# Mutating an antibody Fv against a LytTR family regulator

The target is a LytTR family transcriptional regulator from Emticicia, possibly a single domain of it.

Target sequence: MKLIANIPLEQILFLQADINYTQIFLSCGRTLLSGFTLKKYEDFFEQENFLRVHRSYLINRNHIHHYDSSSSNIYLSDGTVIGVSRRRRDMIQSMVA

Starting Fv, numbered sequentially along each chain: VH: EVKLEESGGGLVQPGGSMKLSCVASGFTSSRYQFNWVRQSPEKGLEWVAEISITALSSVTYYAESVKGRFTISSDKSKRSVYLQMNNLRAEDTGIYFCSLIITYEMYWGQGTLVTVSS VL: QAVVTQESALTTSPGETVTLTCRSSTGAVTDVNDPNWVQEKPDHLFTGLIGGTIVRRPGVPARFSGSLIGDKAALTITGAQTDDEAIYFCALWYDYHWVFGGGTKLTVL

Predicted starting complex, target first:
């Protein structure tokens, strides 16, 4: 299996770890499945505008609509809601506020 | 249990118009894709159009053979998809299937026959 | 325009393992093409089996599995049964559209 190569980064909404693979959620509503780990994608996008907000979630920062600090939830442009892990809340608050 | 039911097929003359409908039930996802796929003896299975739906938006795609003539649309509250077909041609004849993709799961209806003939 | 190619017909026997393949004219099939496998039985009864290359739809028997083998997507039936006799289609996504293969007629004798 190969990393996703032919999709412009702006079309990637977020990535989610799922047991043995990574789900890749596109802004158009399509979901792709990759055999690479979320860690590999985090490393691959290290120089891009992505944030690891949870052990299971890697988010494209360009698709964050807003962050609700009272609930520690990130709201994405498609209406998806992702909870920020307790350990990462302070970092995420400072980066998306 | 996901269920799909198509309707609206029939006999139409070349140059005519027809609207197909498909109602889906048994799912709760806010992200899904409806597709129209047609089957004919001459071409086998041929993808026609898709509407990809999220909570806040939708995106449509069309086969080149139908662009400008066909329009796919949806009603999110009714879990329904429609195919408006205009300027129909003999080569549009076939059994039209509604299909629904929920992430990795593809579901199919029973089809509705469209015959374009004088 | 991409062409998706499948074996036109395959014959197997009950209990045997058979693999159907799905080739793209544009190059190697990868997860980006979102390979899907669909079974057609009479009369025009279509059932989705596999999506996302490997993900079996709930209720589909475990003898059906999906994979990438070399440059192709593959559907493997491990321990074929007589009621697996059907036509099997693969579908590949190409950026903005799906392309279906011509289908493989599987005969189980």

All structures and outcomes here are computed, with each effect judged by comparing predicted interfaces, and none is measured.

## Round 1: heavy-chain Y104F

What happens when Y104 in CDR-H3 loses its hydroxyl?

Prediction: Y104F ranks higher and becomes the parent. Tyrosine hydrogen-bonds to target Q23 and the L32 backbone while packing on T31, L32 and L33. Phenylalanine gives up those bonds and packs against all four residues. This partly hydrophobic patch seems to suit a plain ring, perhaps because burying a hydroxyl costs more than its bonds repay.

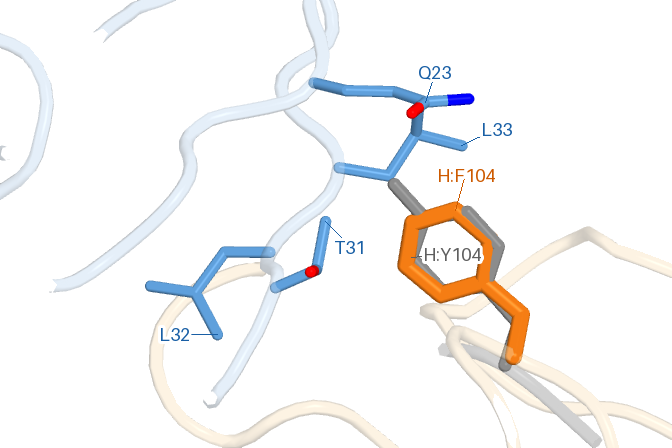
Heavy-chain Y104F beside target Q23, T31, L32 and L33, with the old side chain gray, the new one orange and the target blue. Only one of the repeated predictions is pictured each time, with dashes for its possible hydrogen bonds; a bond that most other predictions lack is treated as absent in the text.

## Round 2: heavy-chain R31I and S52T, light-chain D31F

How do three bulkier or greasier replacements fare in CDR-H1, CDR-H2 and CDR-L1?

Prediction: The variant ranks far lower, with no reliable placement on the target. In the parent, heavy-chain R31 packs on target F25 and G29, hydrogen-bonds to the L26, G29 and R30 backbones, and forms a salt bridge with D78. Isoleucine cannot supply those polar bonds. Blame is uncertain, though, since heavy-chain S52 bonds to the target's C28 backbone and light-chain D31 touches its L33 and G35.

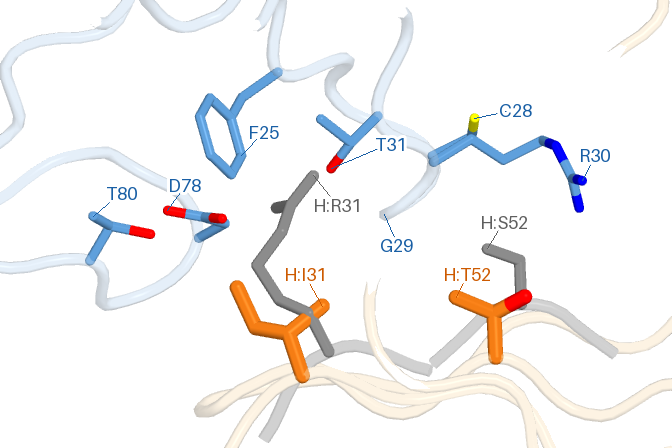
Heavy-chain R31I and S52T near target F25, C28, G29, R30 and D78.

## Round 3: heavy-chain R31S and T103Q, light-chain I54W

What if R31 shrinks while residues in CDR-H3 and CDR-L2 grow?

Prediction: This is a much poorer predicted binder, and its position is uncertain. Serine is probably too short to replace arginine's network. The larger side chains might also disturb heavy-chain T103's packing on target T31 and light-chain I54's on target Y21 and L33.

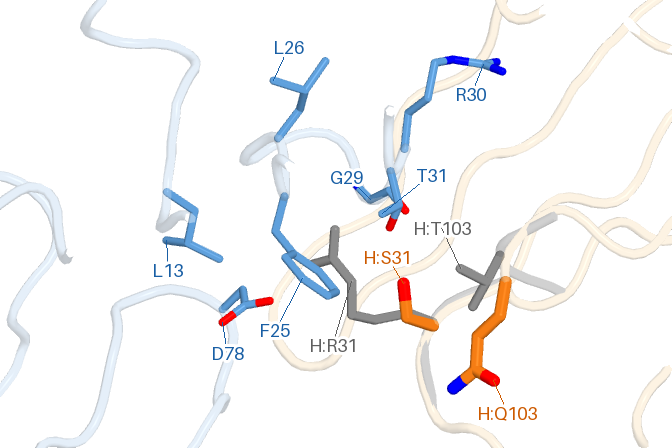
Heavy-chain R31S and T103Q, laid onto the parent's pose, near target F25, G29, T31 and D78.

## Round 4: light-chain T30A

What does trimming this CDR-L1 threonine do?

Prediction: T30A is predicted to be neutral, and the parent stays. Neither side chain makes lasting contact with the target. A backbone hydrogen bond appears between heavy-chain L56 and target D78, without evident benefit.

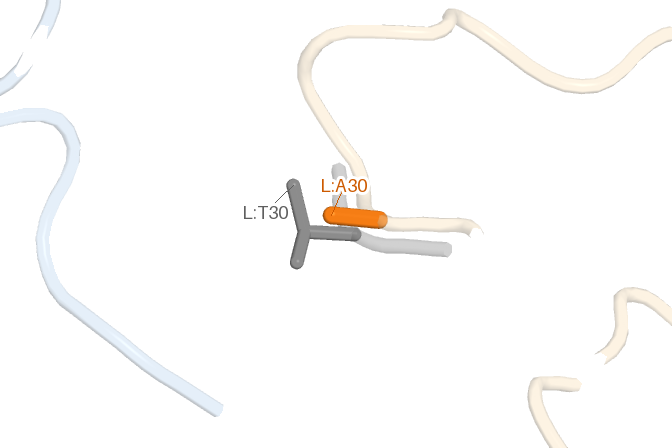
Light-chain T30A, with no target residue near enough to draw.

## Round 5: heavy-chain F104Y and E105K, light-chain V32I

What follows from restoring the hydroxyl, reversing a neighboring charge and enlarging a CDR-L1 valine?

Prediction: The combination comes out far behind. Tyrosine regains its bond to the target's L32 backbone but loses the packing on Q23. Light-chain residue 32 shifts from target I4 and L32 to L3 and I7, while heavy-chain residue 105 has no stable contact in either form. Round 1 suggests tyrosine contributes, but the contacts do not explain so large a drop.

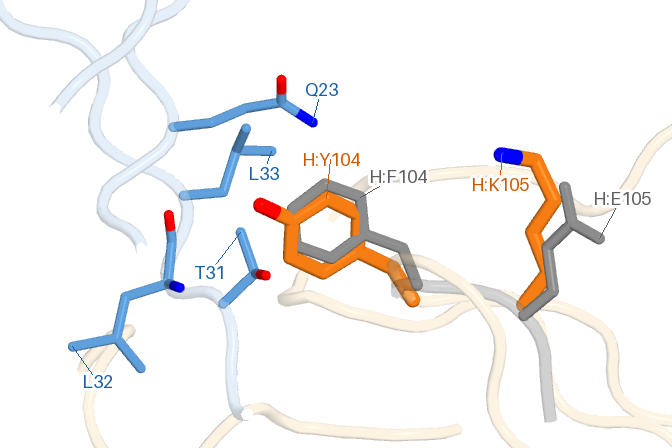
Heavy-chain F104Y and E105K near target Q23, T31, L32 and L33.

## Round 6: light-chain W93Y

How does a smaller aromatic ring do in CDR-L3?

Prediction: W93Y is disfavored by the calculation. Both rings pack on target R30, but tryptophan's broader face may suit arginine better. Heavy-chain V59 also loses target C28, and new contacts elsewhere with target R30, D78 and Q11 do not rescue the variant.

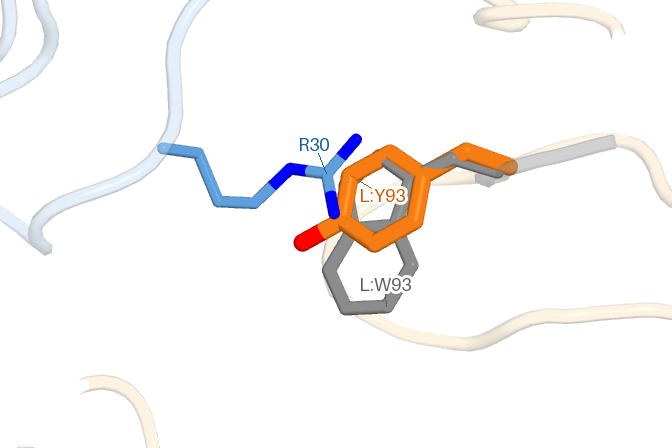
Light-chain W93Y beside target R30.

## Round 7: heavy-chain T54I

What happens when this CDR-H2 threonine becomes larger and nonpolar?

Prediction: T54I ranks far lower. Threonine only grazes target S27, C28, G29 and D78, whereas isoleucine packs on the last three. Added contact is not automatically useful: a hydrophobic group may be ill-suited beside a charged aspartate and polar backbone.

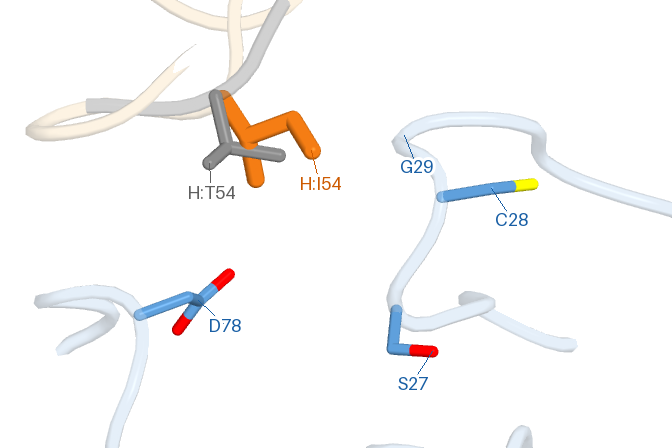
Heavy-chain T54I beside target S27, C28, G29 and D78.

## Round 8: heavy-chain R31G, E50D and S52T

What if R31 loses its side chain while two CDR-H2 residues change conservatively?

Prediction: The calculation strongly disfavors this variant and cannot place it confidently. Glycine removes arginine's network, the shorter D50 may struggle to keep E50's salt bridge with target R30, and T52 adds bulk near target C28. Their separate effects are unknown.

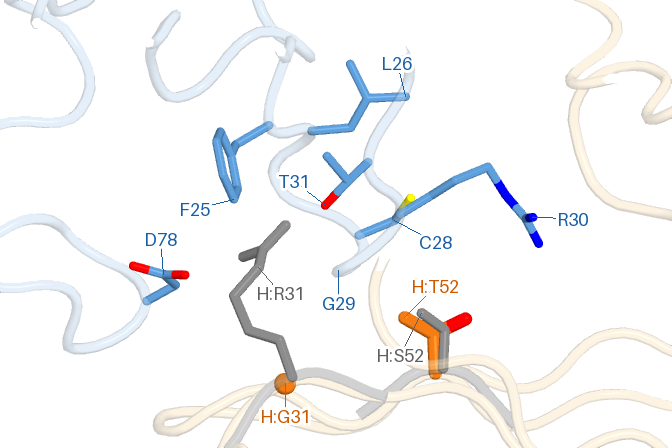
Heavy-chain R31G and S52T, laid onto the parent's pose, near target F25, C28, G29 and D78.

## Round 9: heavy-chain A55G and F104L, light-chain W93R

What comes of replacing two aromatic rings and trimming a CDR-H2 alanine?

Prediction: The set is predicted to be strongly deleterious. Of phenylalanine's four target partners, leucine keeps only L33. Light-chain R93 puts a positive charge beside target R30, which probably repels it. Heavy-chain E50 loses its salt bridge to that arginine, and V59 loses target C28. Heavy-chain residue 55 merely brushes target D78 either way.

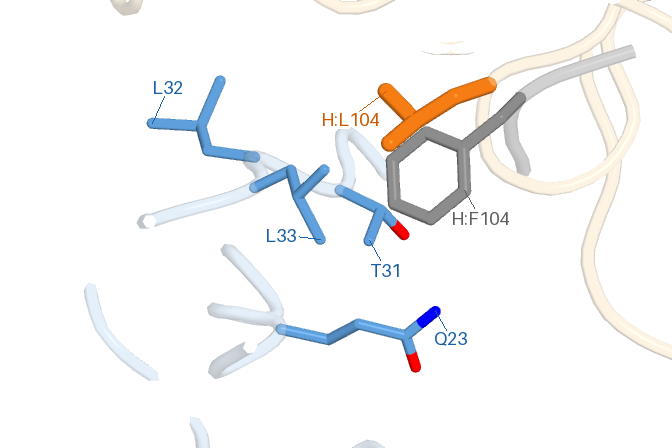
Heavy-chain F104L beside target Q23, T31, L32 and L33.

## Round 10: heavy-chain Q33A and F104W

How does a larger CDR-H3 ring fare alongside a shortened CDR-H1 residue?

Prediction: The pair falls far behind, with no dependable docking. Alanine cannot make Q33's hydrogen bond to the target's G29 backbone, and tryptophan may be too large for phenylalanine's patch. Either could be responsible.

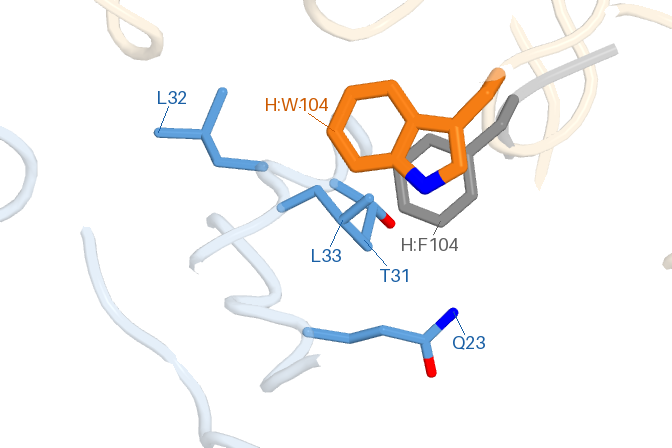
Heavy-chain F104W beside target Q23, T31, L32 and L33.

## Round 11: heavy-chain R31K, light-chain D34H

What if lysine stands in for arginine, and histidine for a CDR-L1 aspartate?

Prediction: The result is a much poorer predicted binder whose placement is unresolved. Lysine keeps the charge but lacks arginine's broad array of hydrogen-bond donors. Histidine removes the negative charge through which light-chain D34 pairs with target R30.

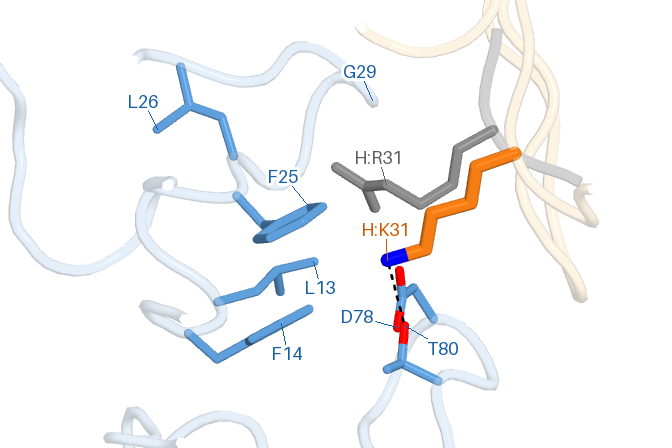
Heavy-chain R31K near target F25, L26, G29, D78 and T80.

## Round 12: heavy-chain R31L

What does leucine do here with no accompanying mutation?

Prediction: R31L ranks far lower, without a trustworthy pose. This isolates the position. Leucine could in principle pack on target F25, but its side chain offers nothing to the backbone oxygens or D78, suggesting that arginine's polar network anchors the complex.

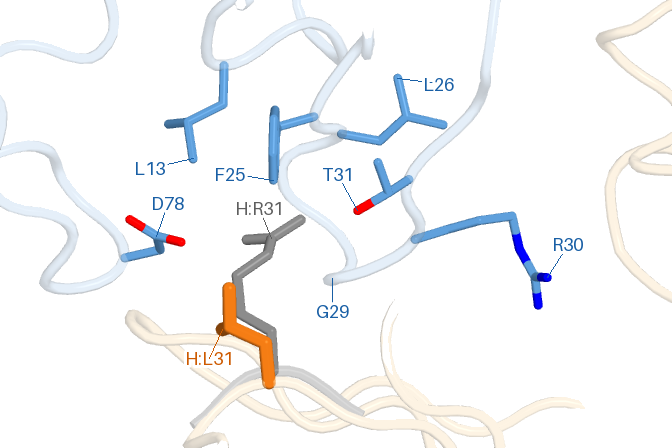
Heavy-chain R31L, laid onto the parent's pose, near target F25, L26, G29, R30 and D78.

## Round 13: heavy-chain E105D, light-chain D31E and D34E

What happens when three acidic side chains change length?

Prediction: The trio comes out ahead, and all three mutations enter the parent. Light-chain E34 keeps the salt bridge to target R30 and adds packing on L32. Light-chain residue 31 trades target L33 and G35 for L3 on a helix. Heavy-chain D105 makes no stable contact, while the backbone bond from round 4 reappears. Glutamate's longer reach may help, but no mutation earns individual credit.

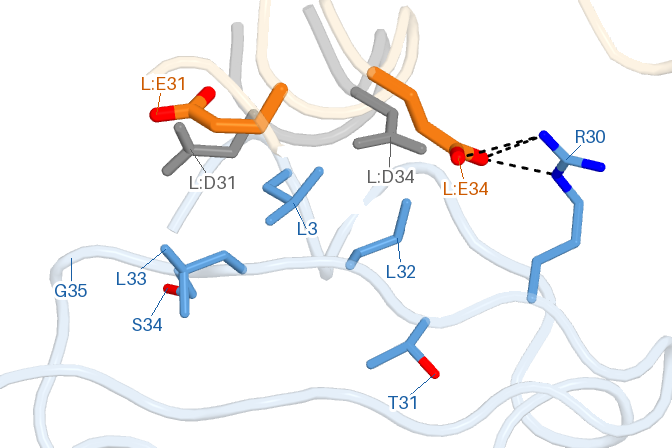
Light-chain D31E and D34E near target L3, R30, L32, L33 and G35.

## Round 14: heavy-chain A55K, light-chain V32I

How do larger side chains fare at these CDR-H2 and CDR-L1 positions?

Prediction: The pair is favored by the calculation and carried forward. Heavy-chain residue 55 still packs on target G79, and light-chain residue 32 on target L3, so the contacts leave the gain unexplained. V32I also appeared in round 5, a reminder that a group's outcome does not judge each member.

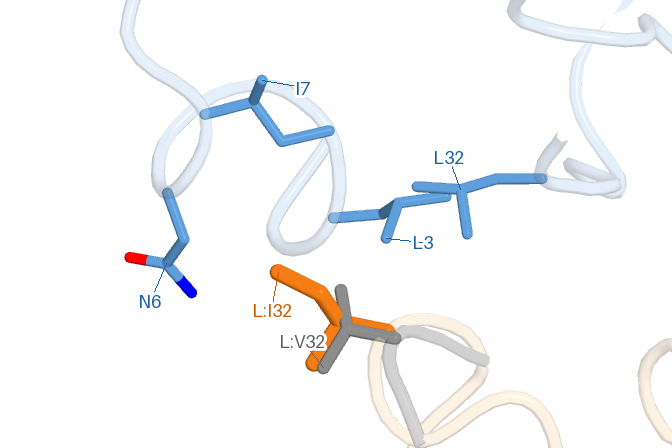
Light-chain V32I near target L3, N6, I7 and L32.

## Round 15: heavy-chain K55P, light-chain E31D and E34D

What if proline enters CDR-H2 and both CDR-L1 glutamates shorten again?

Prediction: The variant ranks lower. Packing on target G79 and L3 persists. Light-chain D34 retains its salt bridge but loses target L32, and heavy-chain R31 loses its bond to the target's R30 backbone. This fits a preference for glutamate, although proline could contribute.

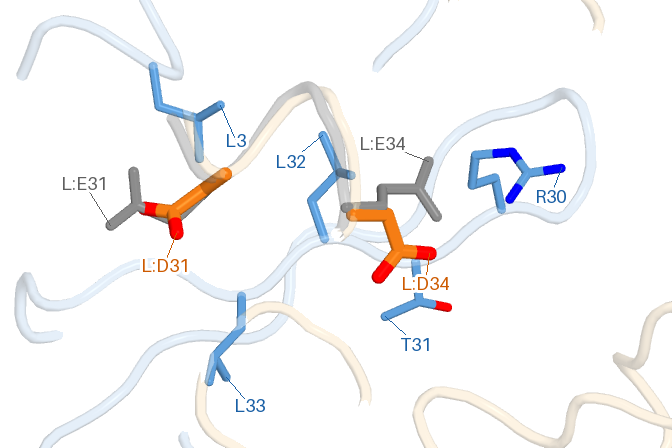
Light-chain E31D and E34D near target L3, R30, L32 and L33.

## Round 16: heavy-chain R31K, light-chain E31L

How does lysine fare when paired with a hydrophobic CDR-L1 mutation?

Prediction: The pair is predicted to be strongly deleterious. Lysine keeps the salt bridge to target D78 and bonds to T80, but loses the backbone bonds and the packing on F25 and G29. Charge alone appears insufficient. Light-chain L31 and I32 also leave target L3, moving to L32 and S34 and to I7 respectively, and heavy-chain L56 loses its backbone bond.

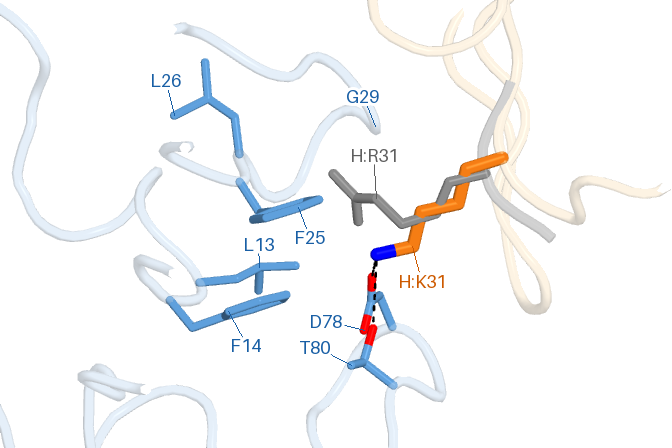
Heavy-chain R31K near target F25, L26, G29, D78 and T80.

## Round 17: heavy-chain F104P, light-chain I32V

What follows when proline replaces the CDR-H3 ring and valine returns to CDR-L1?

Prediction: The design comes out far behind. Proline keeps only target L33, and valine scarcely reaches target L3. Heavy-chain R31, S52 and T54 also lose contacts, suggesting a wider shift that light-chain V55's new packing on target Y21 and L33 cannot offset.

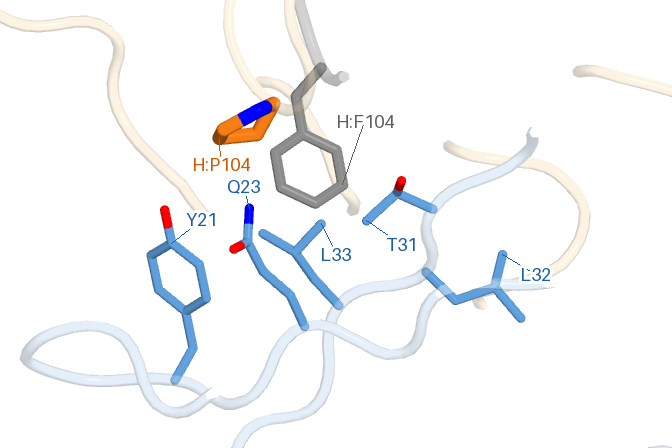
Heavy-chain F104P near target Y21, Q23, T31, L32 and L33.

## Round 18: heavy-chain F104Y, light-chain E31D and I32V

What happens when these three positions revert to their starting residues?

Prediction: The reversion is a poorer predicted binder. Tyrosine recovers its hydrogen bonds to target Q23 and the L32 backbone, but both light-chain residues lose target L3, and heavy-chain T54 loses its packing on target D78. As in round 1, more hydrogen bonds need not mean a higher rank.

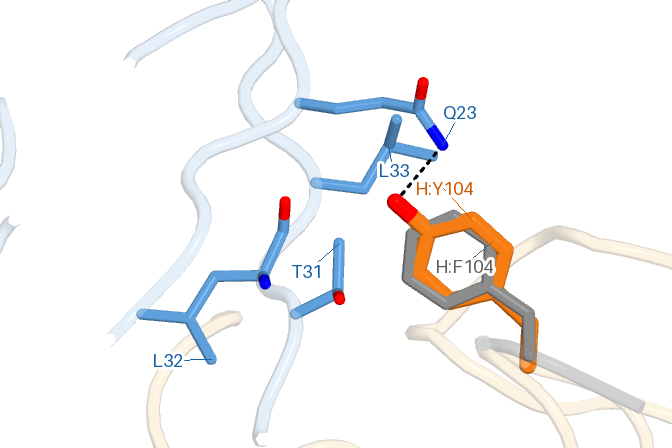
Heavy-chain F104Y beside target Q23, T31, L32 and L33.

## What this target wants from a binder

The best design is the parent from round 14, which ranks far higher than the start and has a confidently predicted interface. It carries heavy-chain A55K, Y104F and E105D, and light-chain D31E, V32I and D34E.

Final Fv: VH: EVKLEESGGGLVQPGGSMKLSCVASGFTSSRYQFNWVRQSPEKGLEWVAEISITKLSSVTYYAESVKGRFTISSDKSKRSVYLQMNNLRAEDTGIYFCSLIITFDMYWGQGTLVTVSS VL: QAVVTQESALTTSPGETVTLTCRSSTGAVTEINEPNWVQEKPDHLFTGLIGGTIVRRPGVPARFSGSLIGDKAALTITGAQTDDEAIYFCALWYDYHWVFGGGTKLTVL

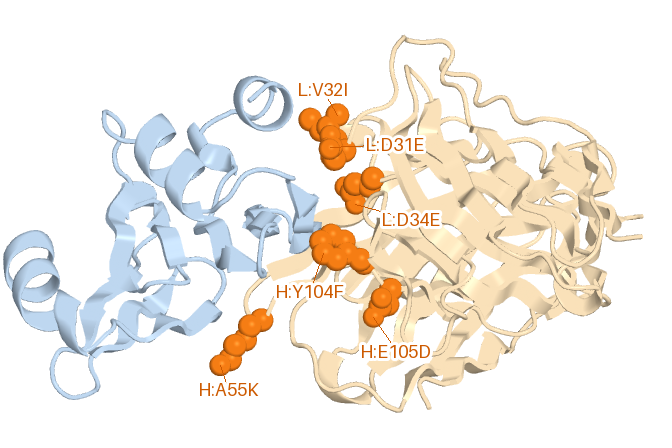
The final complex, with the target pale blue, the binder pale orange and mutated side chains as orange spheres.

The predictions favor arginine at heavy-chain 31, engaging the target's backbone and D78 together. They favor phenylalanine at heavy-chain 104, against the strand bearing target T31, L32 and L33. Around target R30, they favor tryptophan at light-chain 93 and acids at heavy-chain 50 and light-chain 34, the latter probably best as glutamate. Light-chain E31 and I32 against target L3, heavy-chain K55, and the backbone bonds from heavy-chain Q33 and S52 are supported only by grouped mutations.

The calculations argue against replacing heavy-chain R31, placing a bulky hydrophobic residue at heavy-chain 54 or restoring the hydroxyl at heavy-chain 104. Less directly, they discourage losing that aromatic ring or bringing positive charge near target R30.